Designing a minibinder against Armadillo repeat-containing protein 8

The target is a segment of Armadillo repeat-containing protein 8. Its sequence is: MSLQVLNLLVNALTHDEANVRTAACICLKTVSRSIKNLSAGYFMNERIVIPLVRLLSDLCTSVQVAALGAISNIVVDFTPNKSTIIQCGGIKELVHLTKSMDSSLRLNAVWSLRNMIFLADKMCKEAIFMELTASSVATLICDPEPSCRIL

The starting binder has 94 residues: MEKILRIDFKNGKASYENPPSEEYENSTHFEALREFAKLFADEDPDTIPATAVIIEKLLEKSPLSEIDKFIFIDKDGKEYSFTREELKELAKKL

Folding the sequences together gives this model.
């Protein structure tokens, strides 16, 4: 991927219009294999990953779903992007979305966490487990119902 | 006569029509369009709405802002044609 197109897509992630942010996420999802293949020596993974993680708390649900799709594709079998997700607080955001009332957000957040775990090193797996455990404890303390078995 | 931008995802190419212009096709914005077409070559036609939105935003502030019609050719050679207004309507559905 040329730097020119990559910069265009990255800039579109912060566009004022939600449909443009959504389109940028879809484009990044589509070309994620090319991004990983060209990423050797490029110093752009933070410029891609950090804005995508910020979109997980976007006001528009369609943007959030599209960002999850892009994240799930760019982290699978690619340790540098997994590391950036951890460093920018992305695991906490993903775990939060697994408890969303919106079924698309739940499904896509679970898929993103599965792709984070796939072929991950020990540090990455421990970071995800710590966040999942912390979330489950908070839920049990606040929830009178004993129905948190799906983990 | 309609000014047409053609983005050919099957062959990874971009061209400007009516009339063809080497000056426009050598522009930095057109270079970005060619790179875009190459990057999304052989991609599923389901991504055309998203790529069209990004391309239209690329052209909004460029010398190519006067284009009347956009033709996208998917990996199977099927053509999708949009006016600029039709692209804006497509963007609202994302």
């Amino acid at each position: 991927m040329s730097l020119q197109v990559l910069n265009l897509l990255v800039n579109a992630l912060t566009h004022d219009e939600a449909n443009v942010r959504t389109a940028a996420c879809i484009c990044l999802k589509t070309v994620s294999r090319s991004i990983k293949n060209l990423s050797a020596g490029y110093f752009m993974n933070e410029r891609i990953v950090i804005p995508l993680v910020r979109l997980l708390s976007d006001l528009c649900t369609s943007v959030q779903v599209a960002a999850l799709g892009a994240i799930s594709n760019i982290v699978v079998d690619f340790t540098p992007n997994k590391s950036t997700i951890i460093q920018c607080g992305g695991i906490k955001e993903l775990v939060h979305l697994t408890k969303s009332m919106d079924s698309s957000l739940r499904l896509n957040a679970v898929w993103s966490l599965r792709n984070m775990i796939f072929l991950a090193d020990k540090m990455c797996k421990e970071a995800i487990f710590m966040e999942l455990t912390a979330s489950s404890v908070a839920t049990l303390i606040c929830d009178p119902e004993p129905s948190c078995r799906i983990l | 006569m309609e000014k047409i931008l053609r983005i050919d995802f099957k062959n990874g190419k971009a061209s400007y029509e009516n009339p063809p212009s080497e000056e426009y096709e050598n522009s930095t914005h057109f270079e970005a369009l060619r790179e875009f077409a190459k990057l999304f070559a052989d991609e599923d036609p389901d991504t055309i709405p998203a790529t069209a939105v990004i391309i239209e935003k690329l052209l909004e502030k460029s010398p190519l802002s006067e284009i009347d019609k956009f033709i996208f050719i998917d990996k199977d050679g099927k053509e999708y044609s949009f006016t600029r207004e039709e692209l804006k309507e497509l963007a609202k559905k994302l």

The site is a largely nonpolar helical surface that includes target V5, L8, L9, V20, A23, A24, I26, C27, T30 and V31, bordered by polar S2, Q4, E17 and N19. The binder meets it mainly with helices 2 and 3. All structures and binding effects described here are computed, and none has been measured. Each mutant is built on the running best and compared with it.

1. The swaps E43N and A91G are predicted to stabilize the complex. Binder loop position 43 only grazes target T30 with either side chain. In helix 4, A91 makes a backbone hydrogen bond to target N19, whereas the more flexible glycine just brushes it. These contacts do not explain the gain, but both swaps enter the running best.

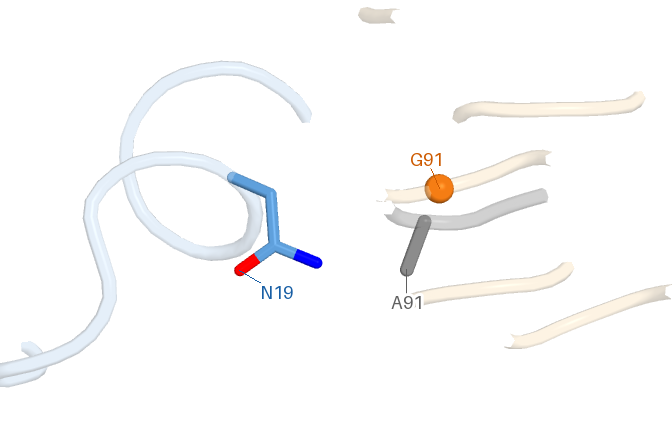
Binder swap A91G beside target N19, with the old side chain in gray, the new in orange and the target in blue. Throughout, dashed lines are the polar contacts of just the one model drawn; the text counts only contacts that most of the models share.

2. With A32N, F36Y and I54P, the mutant ranks far lower. It has no reliable docked structure. In the running best, binder A32 lies near target Q4 and V5, F36 rests on V5, and I54 covers L8, L9, A23 and A24. Proline lacks the backbone NH needed within a helix, so disruption of helix 3 is a plausible cause.

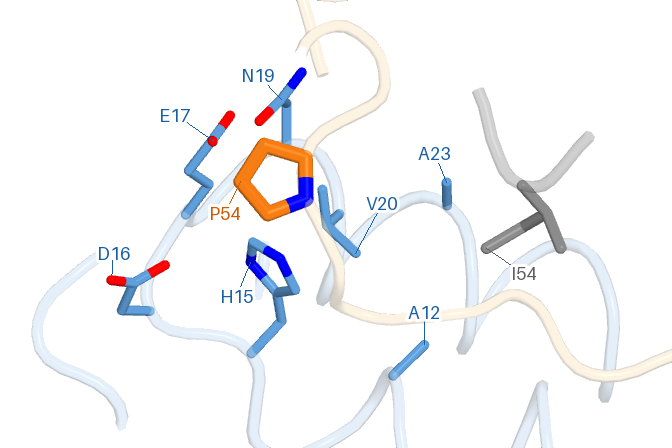
Binder swap I54P overlaid on the earlier pose, near target A12, V20 and A23.

3. Combining L39I, A50D and L94V is predicted to diminish binding sharply. No dependable binding mode emerges. Beforehand, binder L39 contacts target M1, V5 and V31, A50 sits against A23 and I26, and L94 touches T22 and A23. Aspartate is the likeliest culprit, since burying a charge against nonpolar residues costs it favorable contact with water.

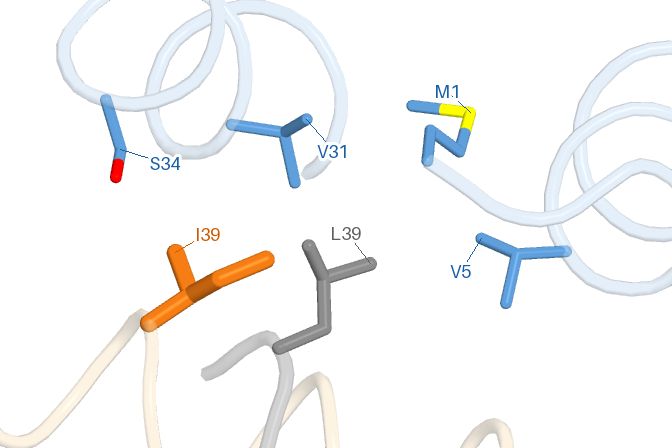
Binder swap L39I with target M1, V5, V31 and S34.

4. A50E, I54V and L58W are predicted to destabilize the complex greatly. Binder E50 still meets target A23 and I26, now bringing a charge, and W58 keeps the contact with target L8. The shorter V54 retains target A23 and A24 but loses L8 and L9. Binder F36 and V53 also lose packing, and new hydrogen bonds to target S34 and N37 apparently cannot compensate.

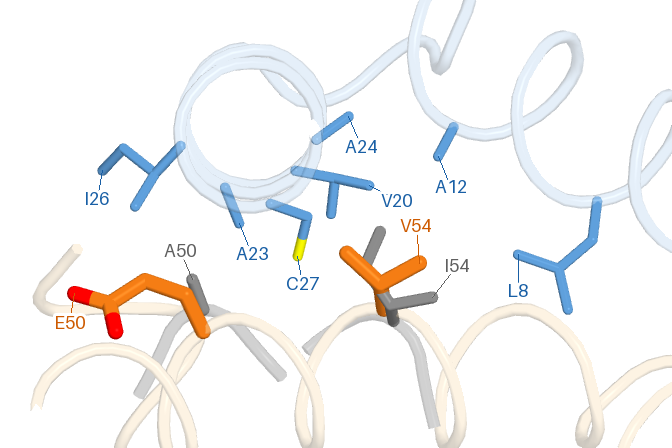
Binder swaps I54V and A50E among target L8, A23, A24 and I26.

5. The mutant carrying L39E, N43L and I54V ranks much lower. Binder E39 gains hydrogen bonds to target S2 but gives up V31, while L43 makes only glancing contacts. V54 again falls short of target L8 and L9, and binder F40 loses target C27 and T30. The added polar bonds seem a poor trade for nonpolar packing.

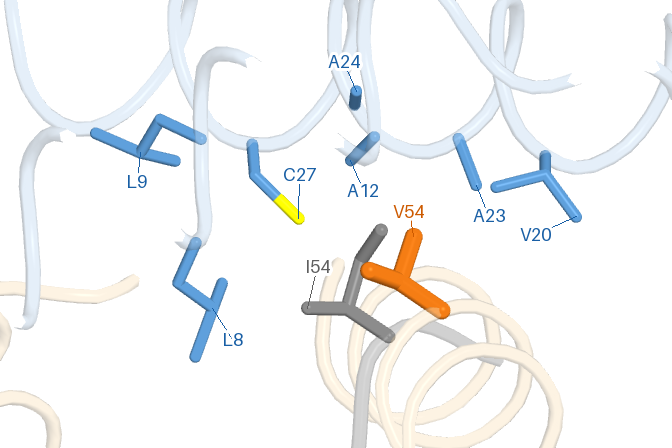
Binder swap I54V with target L8, L9, A23 and A24.

6. E25L, E35D and D46E together are predicted to boost binding. Binder positions 25 and 46 have no persistent target contact before or after. In helix 2, D35 keeps the packing of E35 against target S2 and adds a hydrogen bond to it. The shorter side chain may position its carboxylate better, although the swap is not tested alone. All three are carried forward.

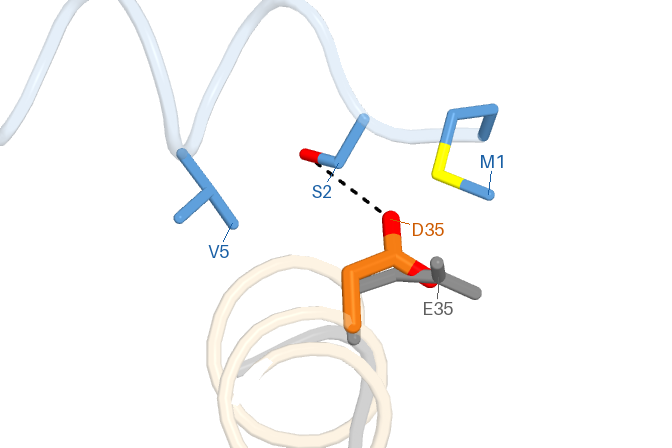
Binder swap E35D beside target M1, S2 and V5.

7. Introducing D35L and T47S is predicted to destabilize the complex severely. The binder can no longer be placed with confidence. Leucine cannot reproduce the hydrogen bond from D35 to target S2, and serine lacks the methyl group of binder T47, which lies against target T30. Either loss could contribute.

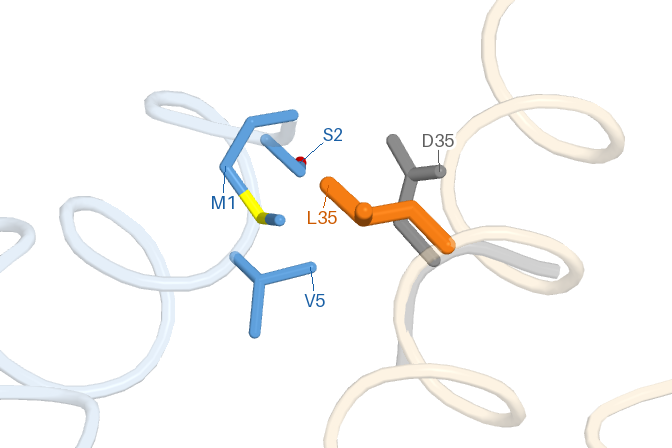
Binder swap D35L overlaid on the earlier pose, near target M1, S2 and V5.

8. The pair L39S and A50D ranks far lower. Its docking is uncertain. Serine replaces a binder leucine that contacts target V5 and V31, while aspartate again brings a charge to the spot facing target A23 and I26. The recurrence of A50D strengthens the suspicion raised by mutant 3.

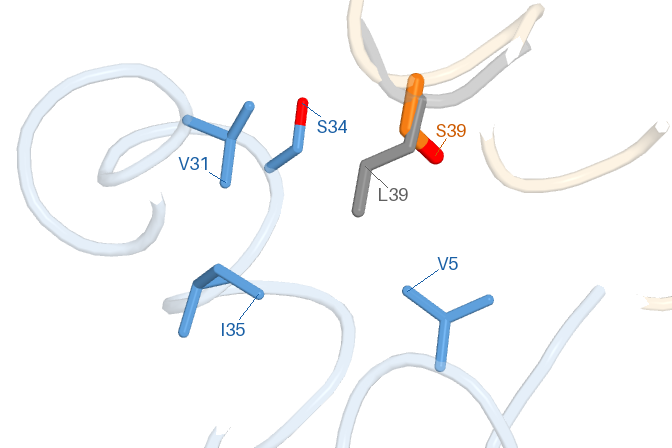
Binder swap L39S overlaid on the earlier pose, near target V5, V31, S34 and I35.

9. For F40W, K57R and L58G, the prediction is greatly diminished binding. The binder shifts on the site. W40 keeps target C27 and T30 but loses V31, and G58 has no side chain to reach target L8. R57 preserves both the salt bridge to target E17 and the contact with V20, so the bulkier ring or the helix-weakening glycine is more probably responsible.

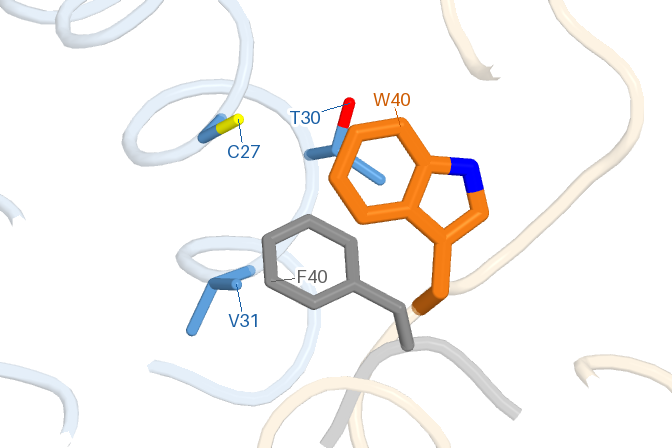
Binder swap F40W against target C27, T30 and V31.

10. L39A, K57A and L58Y are predicted to stabilize the complex. Binder A39 touches target M1 and V5 instead of V5 and V31. A57 keeps target V20 but forfeits the E17 salt bridge, and Y58 stays on target L8. Elsewhere, binder I54 releases target L8 and L9, which binder F36 and F40 respectively take up, and D35 adds a hydrogen bond to target Q4. Trimming position 39 may let helix 2 settle more snugly. This mutant becomes the running best.

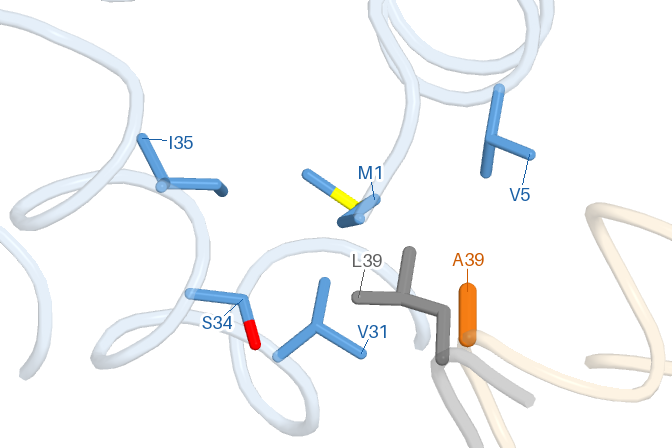
Binder swap L39A with target M1, V5, V31, S34 and I35.

11. With F36Y, A39K and I54T, the design ranks lower. Binder Y36 preserves the contacts with target V5 and L8, but K39 loses those with M1 and V5 to little more than a graze. The smaller, more polar T54 only skims target A23 and A24. Binder F40 also gains target V5 while losing L9 and C27, suggesting a looser fit overall.

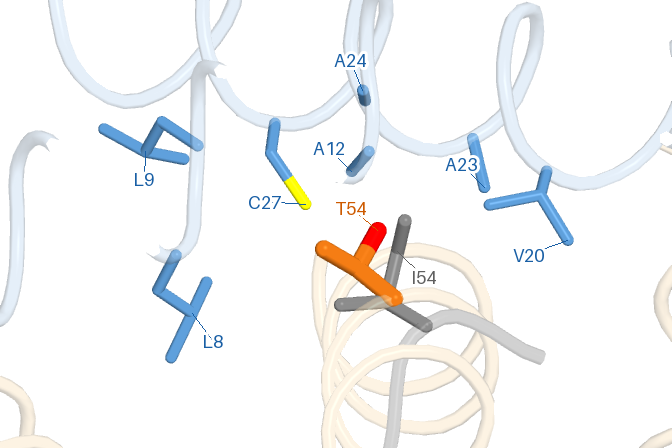
Binder swap I54T near target L8, A12, A23, A24 and C27.

12. E31R, F40W and L94V are predicted to diminish binding markedly. Binder position 31 remains marginal beside target Q4. W40 trades target T30 for V5, and the shorter V94 loses the contacts of L94 with target T22, A23 and I26. A new salt bridge from binder D44 to target R33 does not offset the changes. As in mutant 9, tryptophan covers a different patch from phenylalanine.

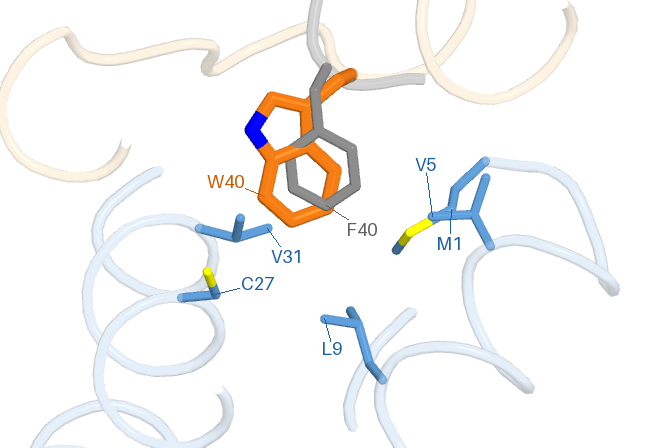
Binder swap F40W near target V5, L9, C27 and V31, with the old binder overlaid on the new pose.

13. Making F36M and F40K is predicted to destabilize the complex strongly. Binder M36 holds target V5 but loses L8. K40 keeps none of the packing of F40 on target L9, C27, T30 and V31, and binder A39 comes away from target M1 and V5. The two rings probably anchor helix 2, a role for which a flexible, charged lysine is ill suited.

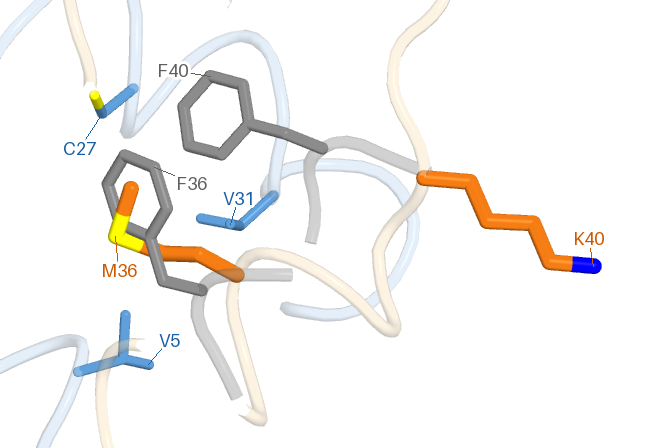
Binder swaps F40K and F36M near target V5, C27 and V31, with the old binder overlaid on the new pose.

14. The A39Y, A50R and Y58F mutant ranks far lower. No trustworthy arrangement of the partners is found. Y58F removes only a hydroxyl from the ring contacting target L8. The other swaps put large side chains where binder alanines face target M1 and V5, and A23 and I26, so crowding or buried charge seems the likelier cause.

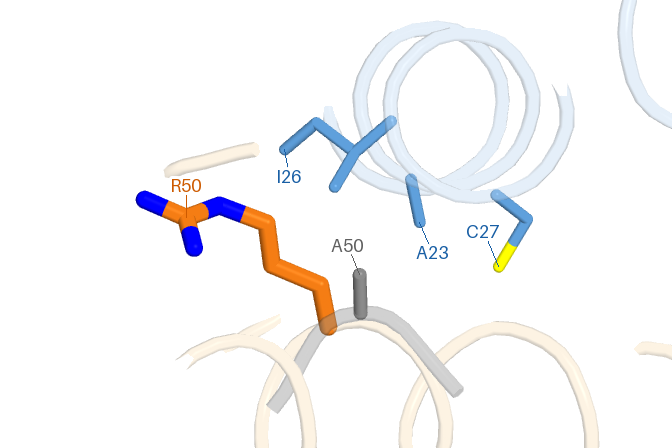
Binder swap A50R overlaid on the earlier pose, near target A23, I26 and C27.

15. F40V, I54M and L94Y are predicted to diminish binding substantially. The binder adopts a different pose, in which V40 has no lasting target contact. M54 adds target L9 and C27 to A23 and A24, while Y94 leaves target T22, A23 and I26 for T30. Valine is nonpolar but presumably too short to replace the ring.

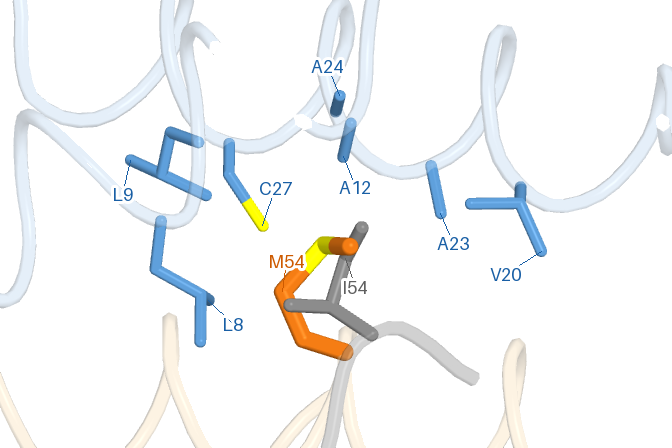
Binder swap I54M among target L9, A23, A24 and C27.

16. Together, Y58A and G91A rank lower. Binder A58 still touches target L8, and A91 packs against target N19. Binder T51 and I54 gain contacts, but in helix 2, D35 loses target Q4, A39 loses M1 and F40 loses T30. The larger tyrosine may help hold the arrangement that suits helix 2, although its effect is not isolated.

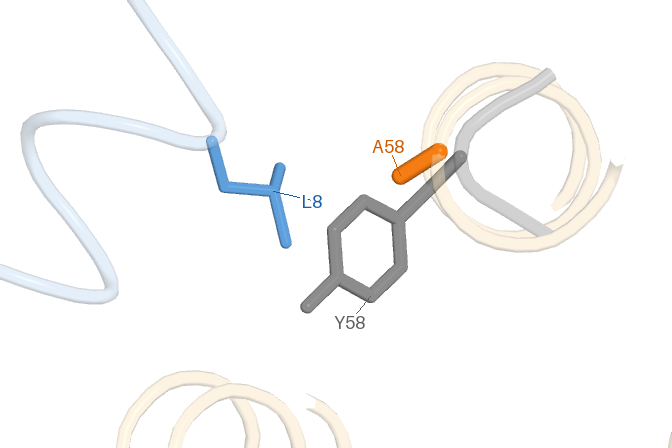
Binder swap Y58A beside target L8.

17. D35Y, F36R and A57P are predicted to destabilize the complex drastically. The binding geometry is left unresolved. The swaps remove the carboxylate bonded to target S2 and Q4, put a charge where binder F36 covers target V5 and L8, and place proline in helix 3 opposite target V20. Any of these could be damaging.

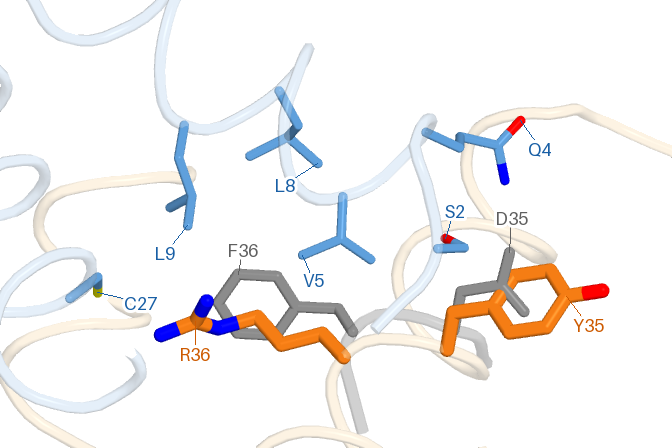
Binder swaps D35Y and F36R overlaid on the earlier pose, near target S2, Q4, V5 and L8.

The overall best is mutant 10, which carries E25L, E35D, L39A, E43N, D46E, K57A, L58Y and A91G. It ranks far higher than the start, and its interface is modelled with confidence. Its sequence is: MEKILRIDFKNGKASYENPPSEEYLNSTHFEALRDFAKAFADNDPETIPATAVIIEAYLEKSPLSEIDKFIFIDKDGKEYSFTREELKELGKKL

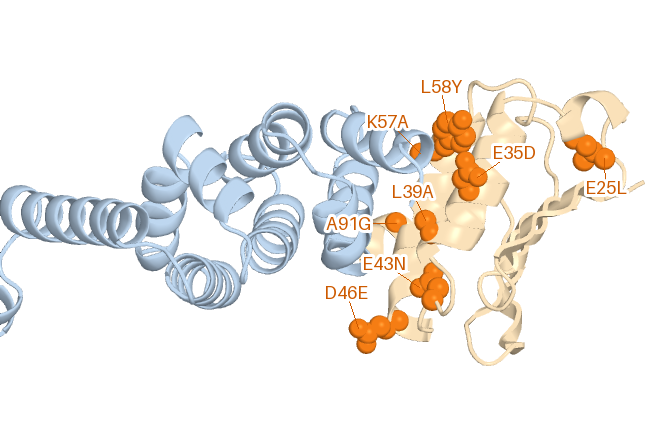
The final complex, with the target in pale blue, the binder in pale orange and the changed side chains as orange spheres.

Because the swaps always come in groups, the preferences at individual positions are inferences. In binder helix 2, the predictions favor phenylalanine at 40, over target L9, C27, T30 and V31, and at 36, over V5 and L8. They also favor a small nonpolar residue at 39 and aspartate at 35, bonded to target S2 and Q4.

In binder helix 3, they favor alanine at 50 against target A23 and I26, nonpolar V53 and I54 over the target's V20, A23 and A24 patch, and tyrosine at 58 on target L8. Alanine suffices at 57, so the salt bridge to target E17 appears dispensable, although binder E60 remains near that like charge. Leucine at 94 completes the interface against target T22, A23 and I26.

The predictions disfavor charges at binder positions 36, 39, 40 and 50, a larger or smaller side chain at 40, shorter residues at 54 or 94, and proline in helix 3. Above all, they favor close nonpolar packing, with hydrogen bonds at its edge.